# Mutating a minibinder against ribosomal protein S24e

The target is 30S ribosomal protein S24e, a component of the small ribosomal subunit. The site lies on several of its strands and their adjoining loops, where hydrophobic side chains sit among charged ones. The structures and binding effects described here come from computer prediction, so they are plausible estimates and not measurements.

Target sequence: MKIEVKSENYNKFLKRKELRLDIVHPEESTPAMAVVQQYIAKEKSVPVEKTEIIEIISSRGSPTSKCLAFLWDEKIVKDLSKKEEPKEPAQ

Starting binder, 67 residues: SMEDLELSPEQRQELEELADDLADEIRRRYGRVSRRSVERYVEEFADNLGEYARAIRDYILRKYVNQ

This is the structural model for those sequences.
């Protein structure tokens, strides 16, 4: 799998970098959000918990998918590769 | 509202463009732009939006929800 950055913009209001990417995955199915989150975090040398995948849109018969991702300055998001813990009962 | 922020015409346009973009983000995150989804977004991102949170909420509600 390879990632090609198509556009990059810094949102000063939300304090995040906004990335529009092409994911090139020849002979593979569209990658899961958890896989893309880990890959982008590694490629950009940022924490996984600050890398948010908003959507991945594939095309039939194409080895390329479009991805919208955010790299947050301070906001923490869920690491999608980890199992979600049960919610605590309301008190 | 946008009016309460004493914005220049350029700042107001920039903020309105941001609000339009955030309406699209809300639709992507929650499936639709509704009072509930807008309120949820603004509450979750209040720290990021800062002093603009109320104005953005009101703009999105007026333009995309309360027609």

On the target, loops supply K12, F13, L14 and K75, while strands supply R16, E52, E55, F70 and W72. The binder's first helix rests E14, L15 and L18 against target F13, and further along it presents E25, R28 and R29 to the strands. The second helix brings F45 to target W72 and K75, and N48 and L49 to target L14. From the third helix, Y52 also reaches target F13.

Each step mutates the running best, which at first is the starting binder.

## Step 1: N48->I

Binder N48, in the second helix, lies against target L14 and hydrogen-bonds to its backbone. With isoleucine here, the design ranks about level with the running best, and the mutation is not kept.

I48 cannot make that hydrogen bond, but it touches target W72 and K75 as well as L14. Elsewhere, binder E14 loses its salt bridge to target K12, and binder L49 leaves target L14. The gains and losses may simply cancel.

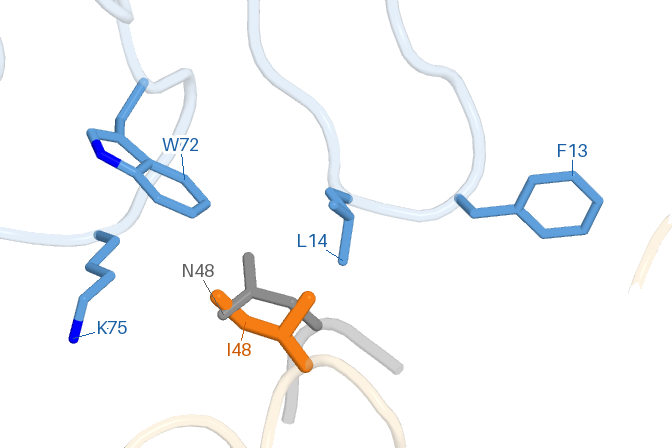
N48->I beside target F13, L14, W72 and K75, with the old side chain in gray, the new one in orange and target residues in blue. Dashes in these pictures mark polar contacts in a single prediction; the text follows the consensus of the predictions, so the two can differ.

## Step 2: F45->H

This mutation puts a smaller, more polar ring in place of binder F45, which leans on target W72 and K75. The variant is predicted to bind far more weakly and is dropped.

It has no reliable placement on the target, so its contacts cannot be read. With its present neighbours, histidine may provide too little hydrophobic surface.

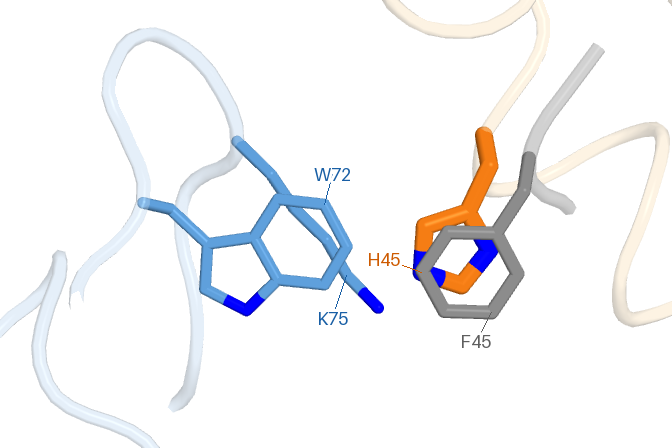
F45->H next to target W72 and K75.

## Step 3: Y41->F

Y41, in the binder's second helix, only grazes target L14 and R16. Removing its hydroxyl group leaves the ranking essentially unchanged, and tyrosine stays.

F41 makes no consistent contact with the target, which suggests that the hydroxyl contributes little at this fringe position.

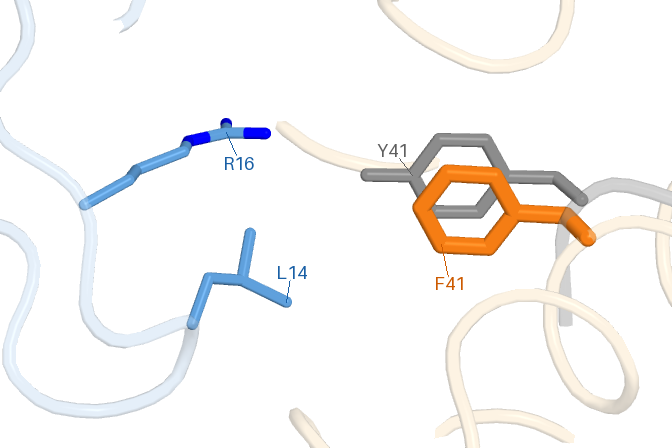
Y41->F with target L14 and R16.

## Step 4: R28->W and L49->V

Binder R28, in the first helix, forms a salt bridge with target E55 and sits near the positive target R20. Binder L49, in the second, touches target L14. Mutated together to tryptophan and valine, they give a design that scores far below the running best, and neither is kept.

The prediction finds no dependable arrangement for the complex. Tryptophan could be too bulky, or valine too short, but the two effects cannot be separated.

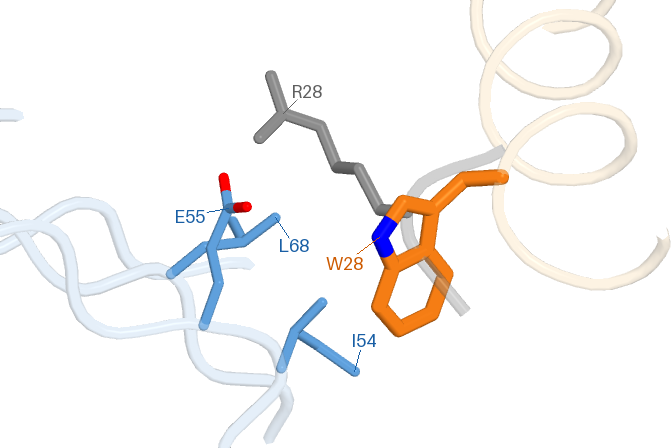
R28->W with target I54, E55 and L68.

## Step 5: E25->G

In the binder's first helix, E25 pairs its charge with target R16 and lies against target F70. Glycine in its place ranks far lower, so E25 remains.

Where this variant would sit is uncertain. Glycine has no side chain for either contact and also tends to loosen helices, and both effects could contribute.

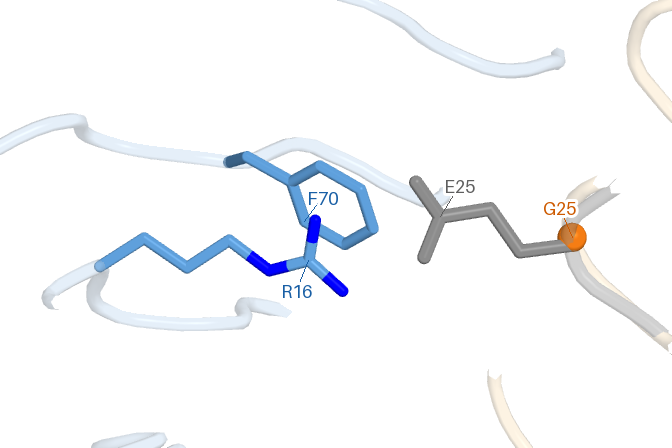
E25->G overlaid on the earlier design's pose, with target R16 and F70.

## Step 6: F45->H and N48->I

Two earlier mutations now come together, replacing binder F45, which touches target W72 and K75, and binder N48, which bonds to the backbone of target L14. The pair is predicted to bind more tightly, and both pass into the new running best.

H45 keeps the contacts with target W72 and K75 and adds a hydrogen bond to K75, while I48 covers target L14 and W72. Binder R29 also comes near the like charge of target K75. Perhaps isoleucine supplies the hydrophobic packing that lets histidine settle into its hydrogen bond. Alone, one mutation is neutral and the other very costly, so single results need not add up.

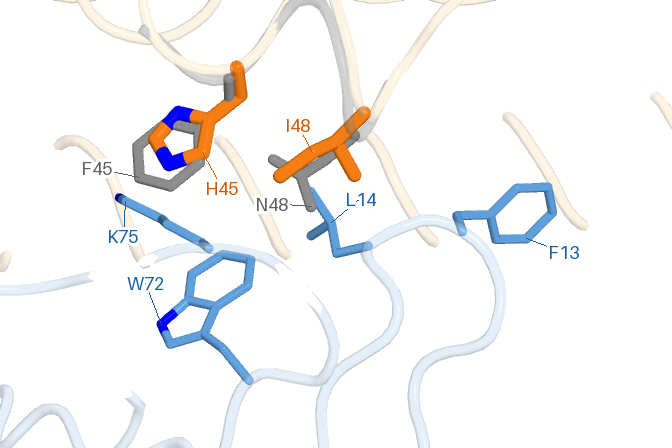
F45->H and N48->I among target F13, L14, W72 and K75.

## Step 7: E17->Q

Binder E17 lies in the first helix and has no lasting contact with the target. Its uncharged counterpart, glutamine, scores above the running best and is carried forward.

Q17 has no steady partner on the target either, so the contacts do not explain the gain.

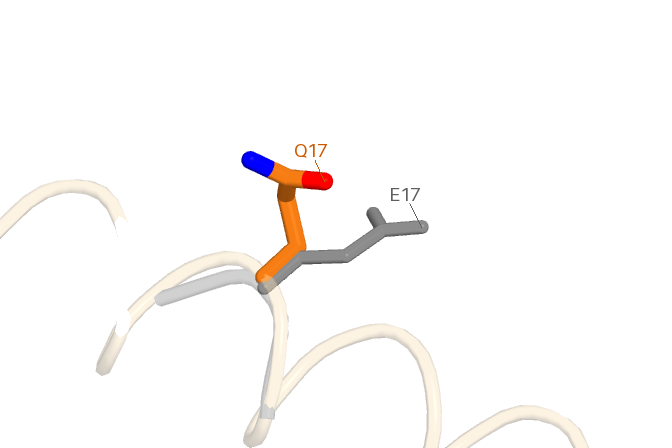
E17->Q, with no target residue near enough to be drawn.

## Step 8: R28->L

Leucine replaces binder R28, which bridges to target E55 while lying close to target R20. The design ranks higher, and L28 joins Q17, H45 and I48 in the running best.

L28 still rests on target E55, without the salt bridge. Binder H45 now also touches target L14, and binder I48 reaches target K15. Relief of the repulsion from R20 may outweigh the lost charge pair, and leucine suits a helix well.

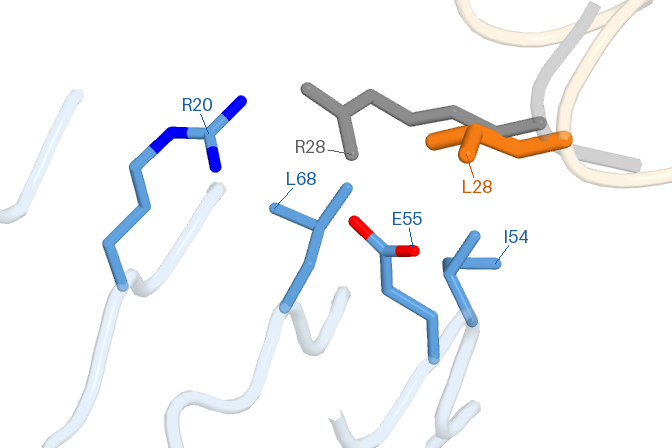
R28->L near target R20, I54, E55 and L68.

## Step 9: E25->K

This mutation reverses the charge of binder E25, the partner of target R16 and neighbour of target F70. Predicted binding is far weaker, and the running best stands.

No trustworthy model of the complex emerges. Lysine would presumably repel R16. Since it is comfortable in a helix, the earlier glycine result probably reflects more than backbone flexibility.

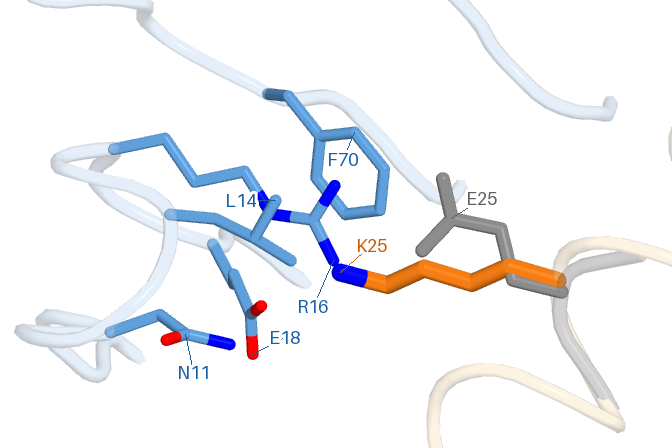
E25->K superimposed on the earlier design's pose, with target residues including R16, E18 and F70.

## Step 10: E44->F

In the running best, E44 of the binder's second helix makes a salt bridge with target K75. A phenylalanine here scores far below it and is discarded.

The binder can no longer be placed with confidence. A likely reason is that an aromatic ring cannot replace the attraction between opposite charges.

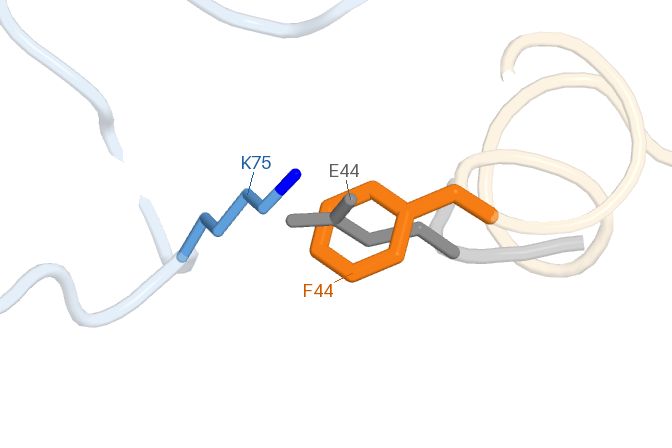
E44->F beside target K75.

## Step 11: L15->I and E25->L

Both mutations fall in the binder's first helix, where L15 touches target F13 and E25 engages target R16 and F70. The double mutant ranks far lower and is set aside.

Its position on the target is unresolved. The lost charge at binder position 25 is the natural suspect, given the glycine and lysine results, although this step alone cannot divide the blame.

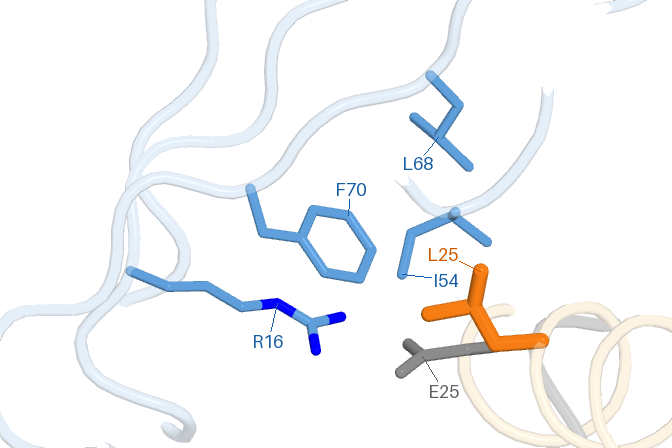
E25->L laid over the earlier design's pose, with target R16, I54, L68 and F70.

## Step 12: E39->L

Binder E39, in the second helix, makes no regular contact with the target. Leucine scores about the same, so the running best keeps glutamate.

L39 also stays clear of the target, and its hydrophobic side chain presumably has nothing there to pack against.

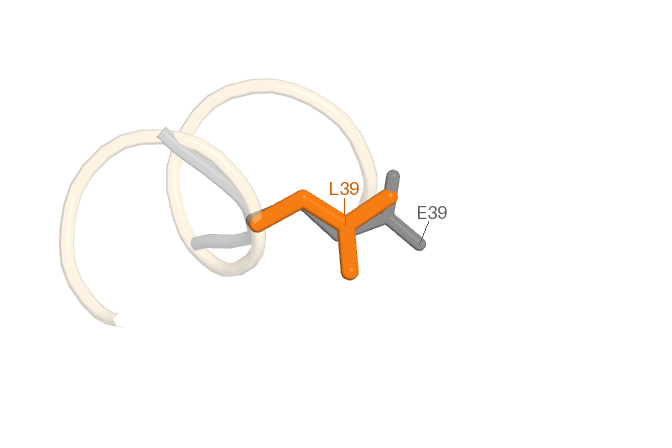
E39->L, with no target residue within drawing range.

## Step 13: L22->W and R29->Q

On the first helix, binder L22 touches target L14, while binder R29 pairs with target E52 near the positive target residues R16 and K75. With tryptophan and glutamine in their places, the binder is predicted to bind far more weakly. Neither mutation is retained.

There is no credible pose to inspect. Tryptophan may crowd the loop, or losing the bridge to E52 may cost more than the relieved repulsion returns.

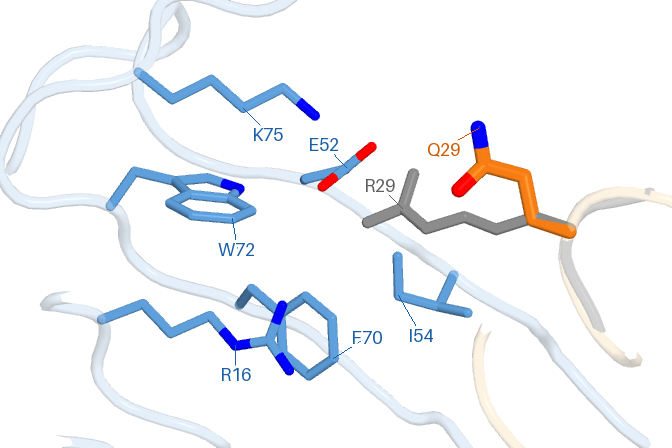
R29->Q placed on the earlier design's pose, with target residues including R16, E52 and K75.

## Step 14: E14->Q

Binder E14, in the first helix, forms a salt bridge with target K12 and lies against target F13. The glutamine variant ranks lower, and E14 is kept.

Q14 still touches F13, but the bridge is gone. Binder H45 also loses target L14, and binder I48 loses target K15. Because the two side chains are so close in shape, the missing charge is the likely cause.

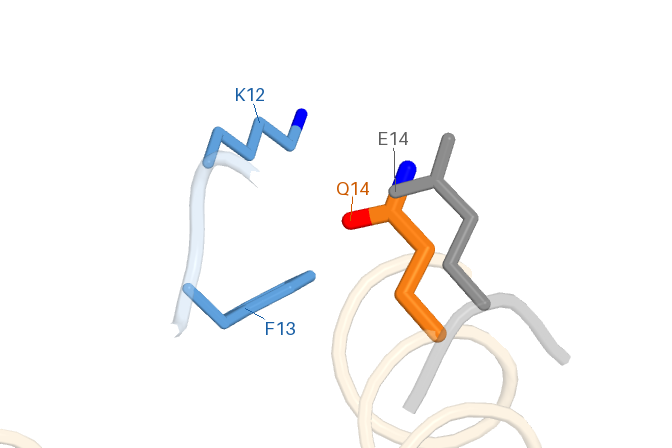
E14->Q with target K12 and F13.

## Step 15: L15->I

Binder L15, a neighbour of target F13, now changes to isoleucine on its own. The result is on a par with the running best, which stays as it is.

I15 maintains the contact with F13, so either isomer seems to serve. This points to E25->L as the main cause of the drop in step 11.

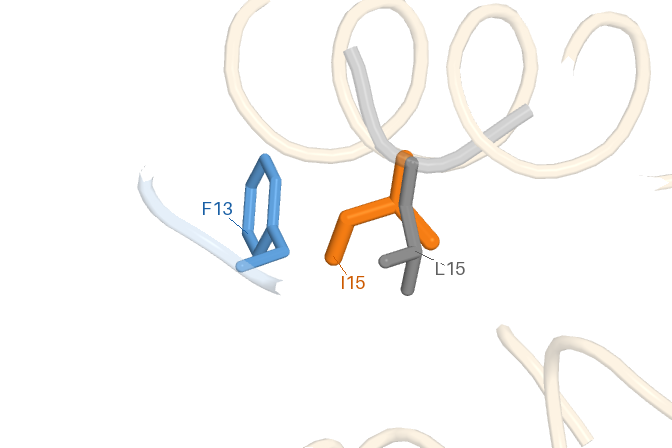
L15->I next to target F13.

## Step 16: H45->E

Binder H45 touches target L14, W72 and K75 and hydrogen-bonds to that lysine. Glutamate at this position scores far below the running best and is not adopted.

E45 forms a salt bridge with target K75, but the ring's packing disappears and binder E44 loses its own bridge to K75. Binder L18 takes over from L22 against target L14, and binder I48 trades target K15 for K75. The new charge pair appears merely to displace an existing one, at the price of a well-packed ring.

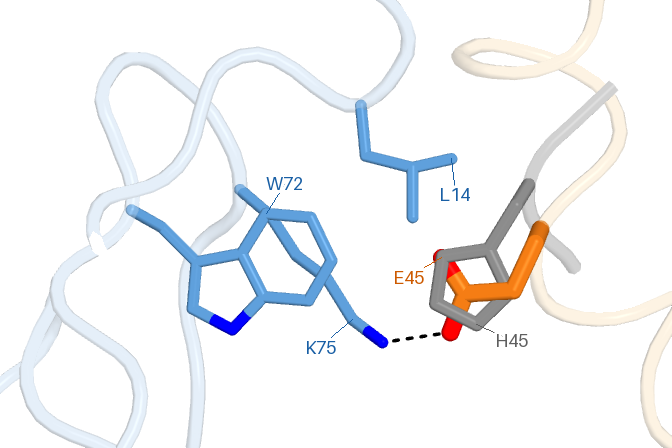
H45->E with target L14, W72 and K75.

## Step 17: E14->M and L22->Y

Methionine replaces binder E14, which contacts target K12 and F13, and tyrosine replaces binder L22, which contacts target L14. This design ranks far lower, and both mutations are dropped.

The prediction does not settle on a bound arrangement. Methionine cannot form the bridge to K12, and tyrosine may be too large. Both variants with a big ring at binder position 22 fare badly, but each carries a second mutation, so crowding remains a guess.

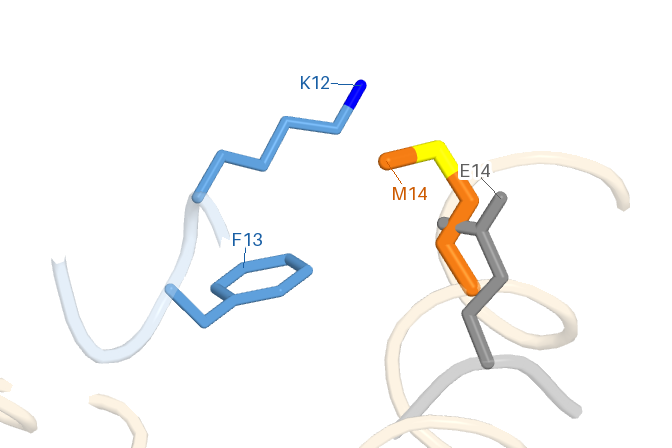
E14->M beside target K12 and F13.

## The resulting design

The best design overall is the one from step 8, carrying E17->Q, R28->L, F45->H and N48->I. It ranks far higher than the starting binder, and its interface is predicted with confidence.

Final binder: SMEDLELSPEQRQELEQLADDLADEIRLRYGRVSRRSVERYVEEHADILGEYARAIRDYILRKYVNQ

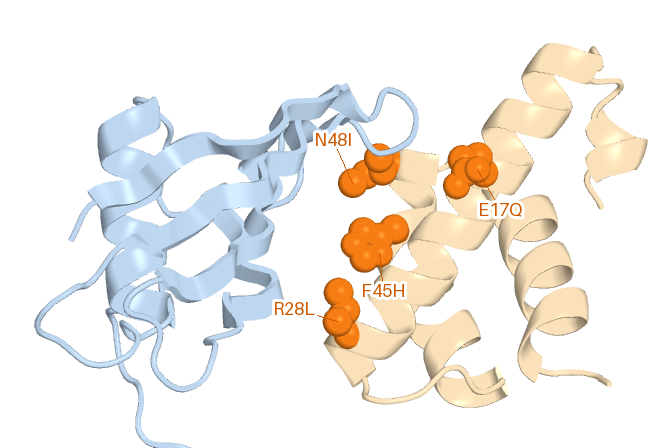
The whole final complex, with the target in pale blue, the binder in pale orange and the side chains that differ from the start as orange spheres.

## What this target wants from a binder

The predictions favor hydrophobic cover for the target's F13 and L14. Binder L15, L18 and Y52 meet F13, with isoleucine also acceptable at 15, while binder L22, I48 and L49 meet L14. Beside target W72 and K75, they favor a ring at binder position 45. Histidine together with I48 ranks best of the combinations tried, but with N48 phenylalanine is much preferred.

Around this patch, they favor acidic side chains facing the target's positive ones: binder E14 with target K12, binder E25 with target R16, and binder E44 with target K75. The case is strongest for E25, where every replacement tried ranks far lower. Binder R29 pairs with target E52, though its value is never tested alone. At binder position 28, near both target E55 and R20, leucine is preferred to arginine. Glutamine is favored at binder position 17 for reasons the contacts do not reveal.

The changes to avoid, by these predictions, are removing or reversing the three acidic charges, exchanging the ring at 45 for glutamate and, less certainly, placing bulky aromatics at binder positions 22 or 28.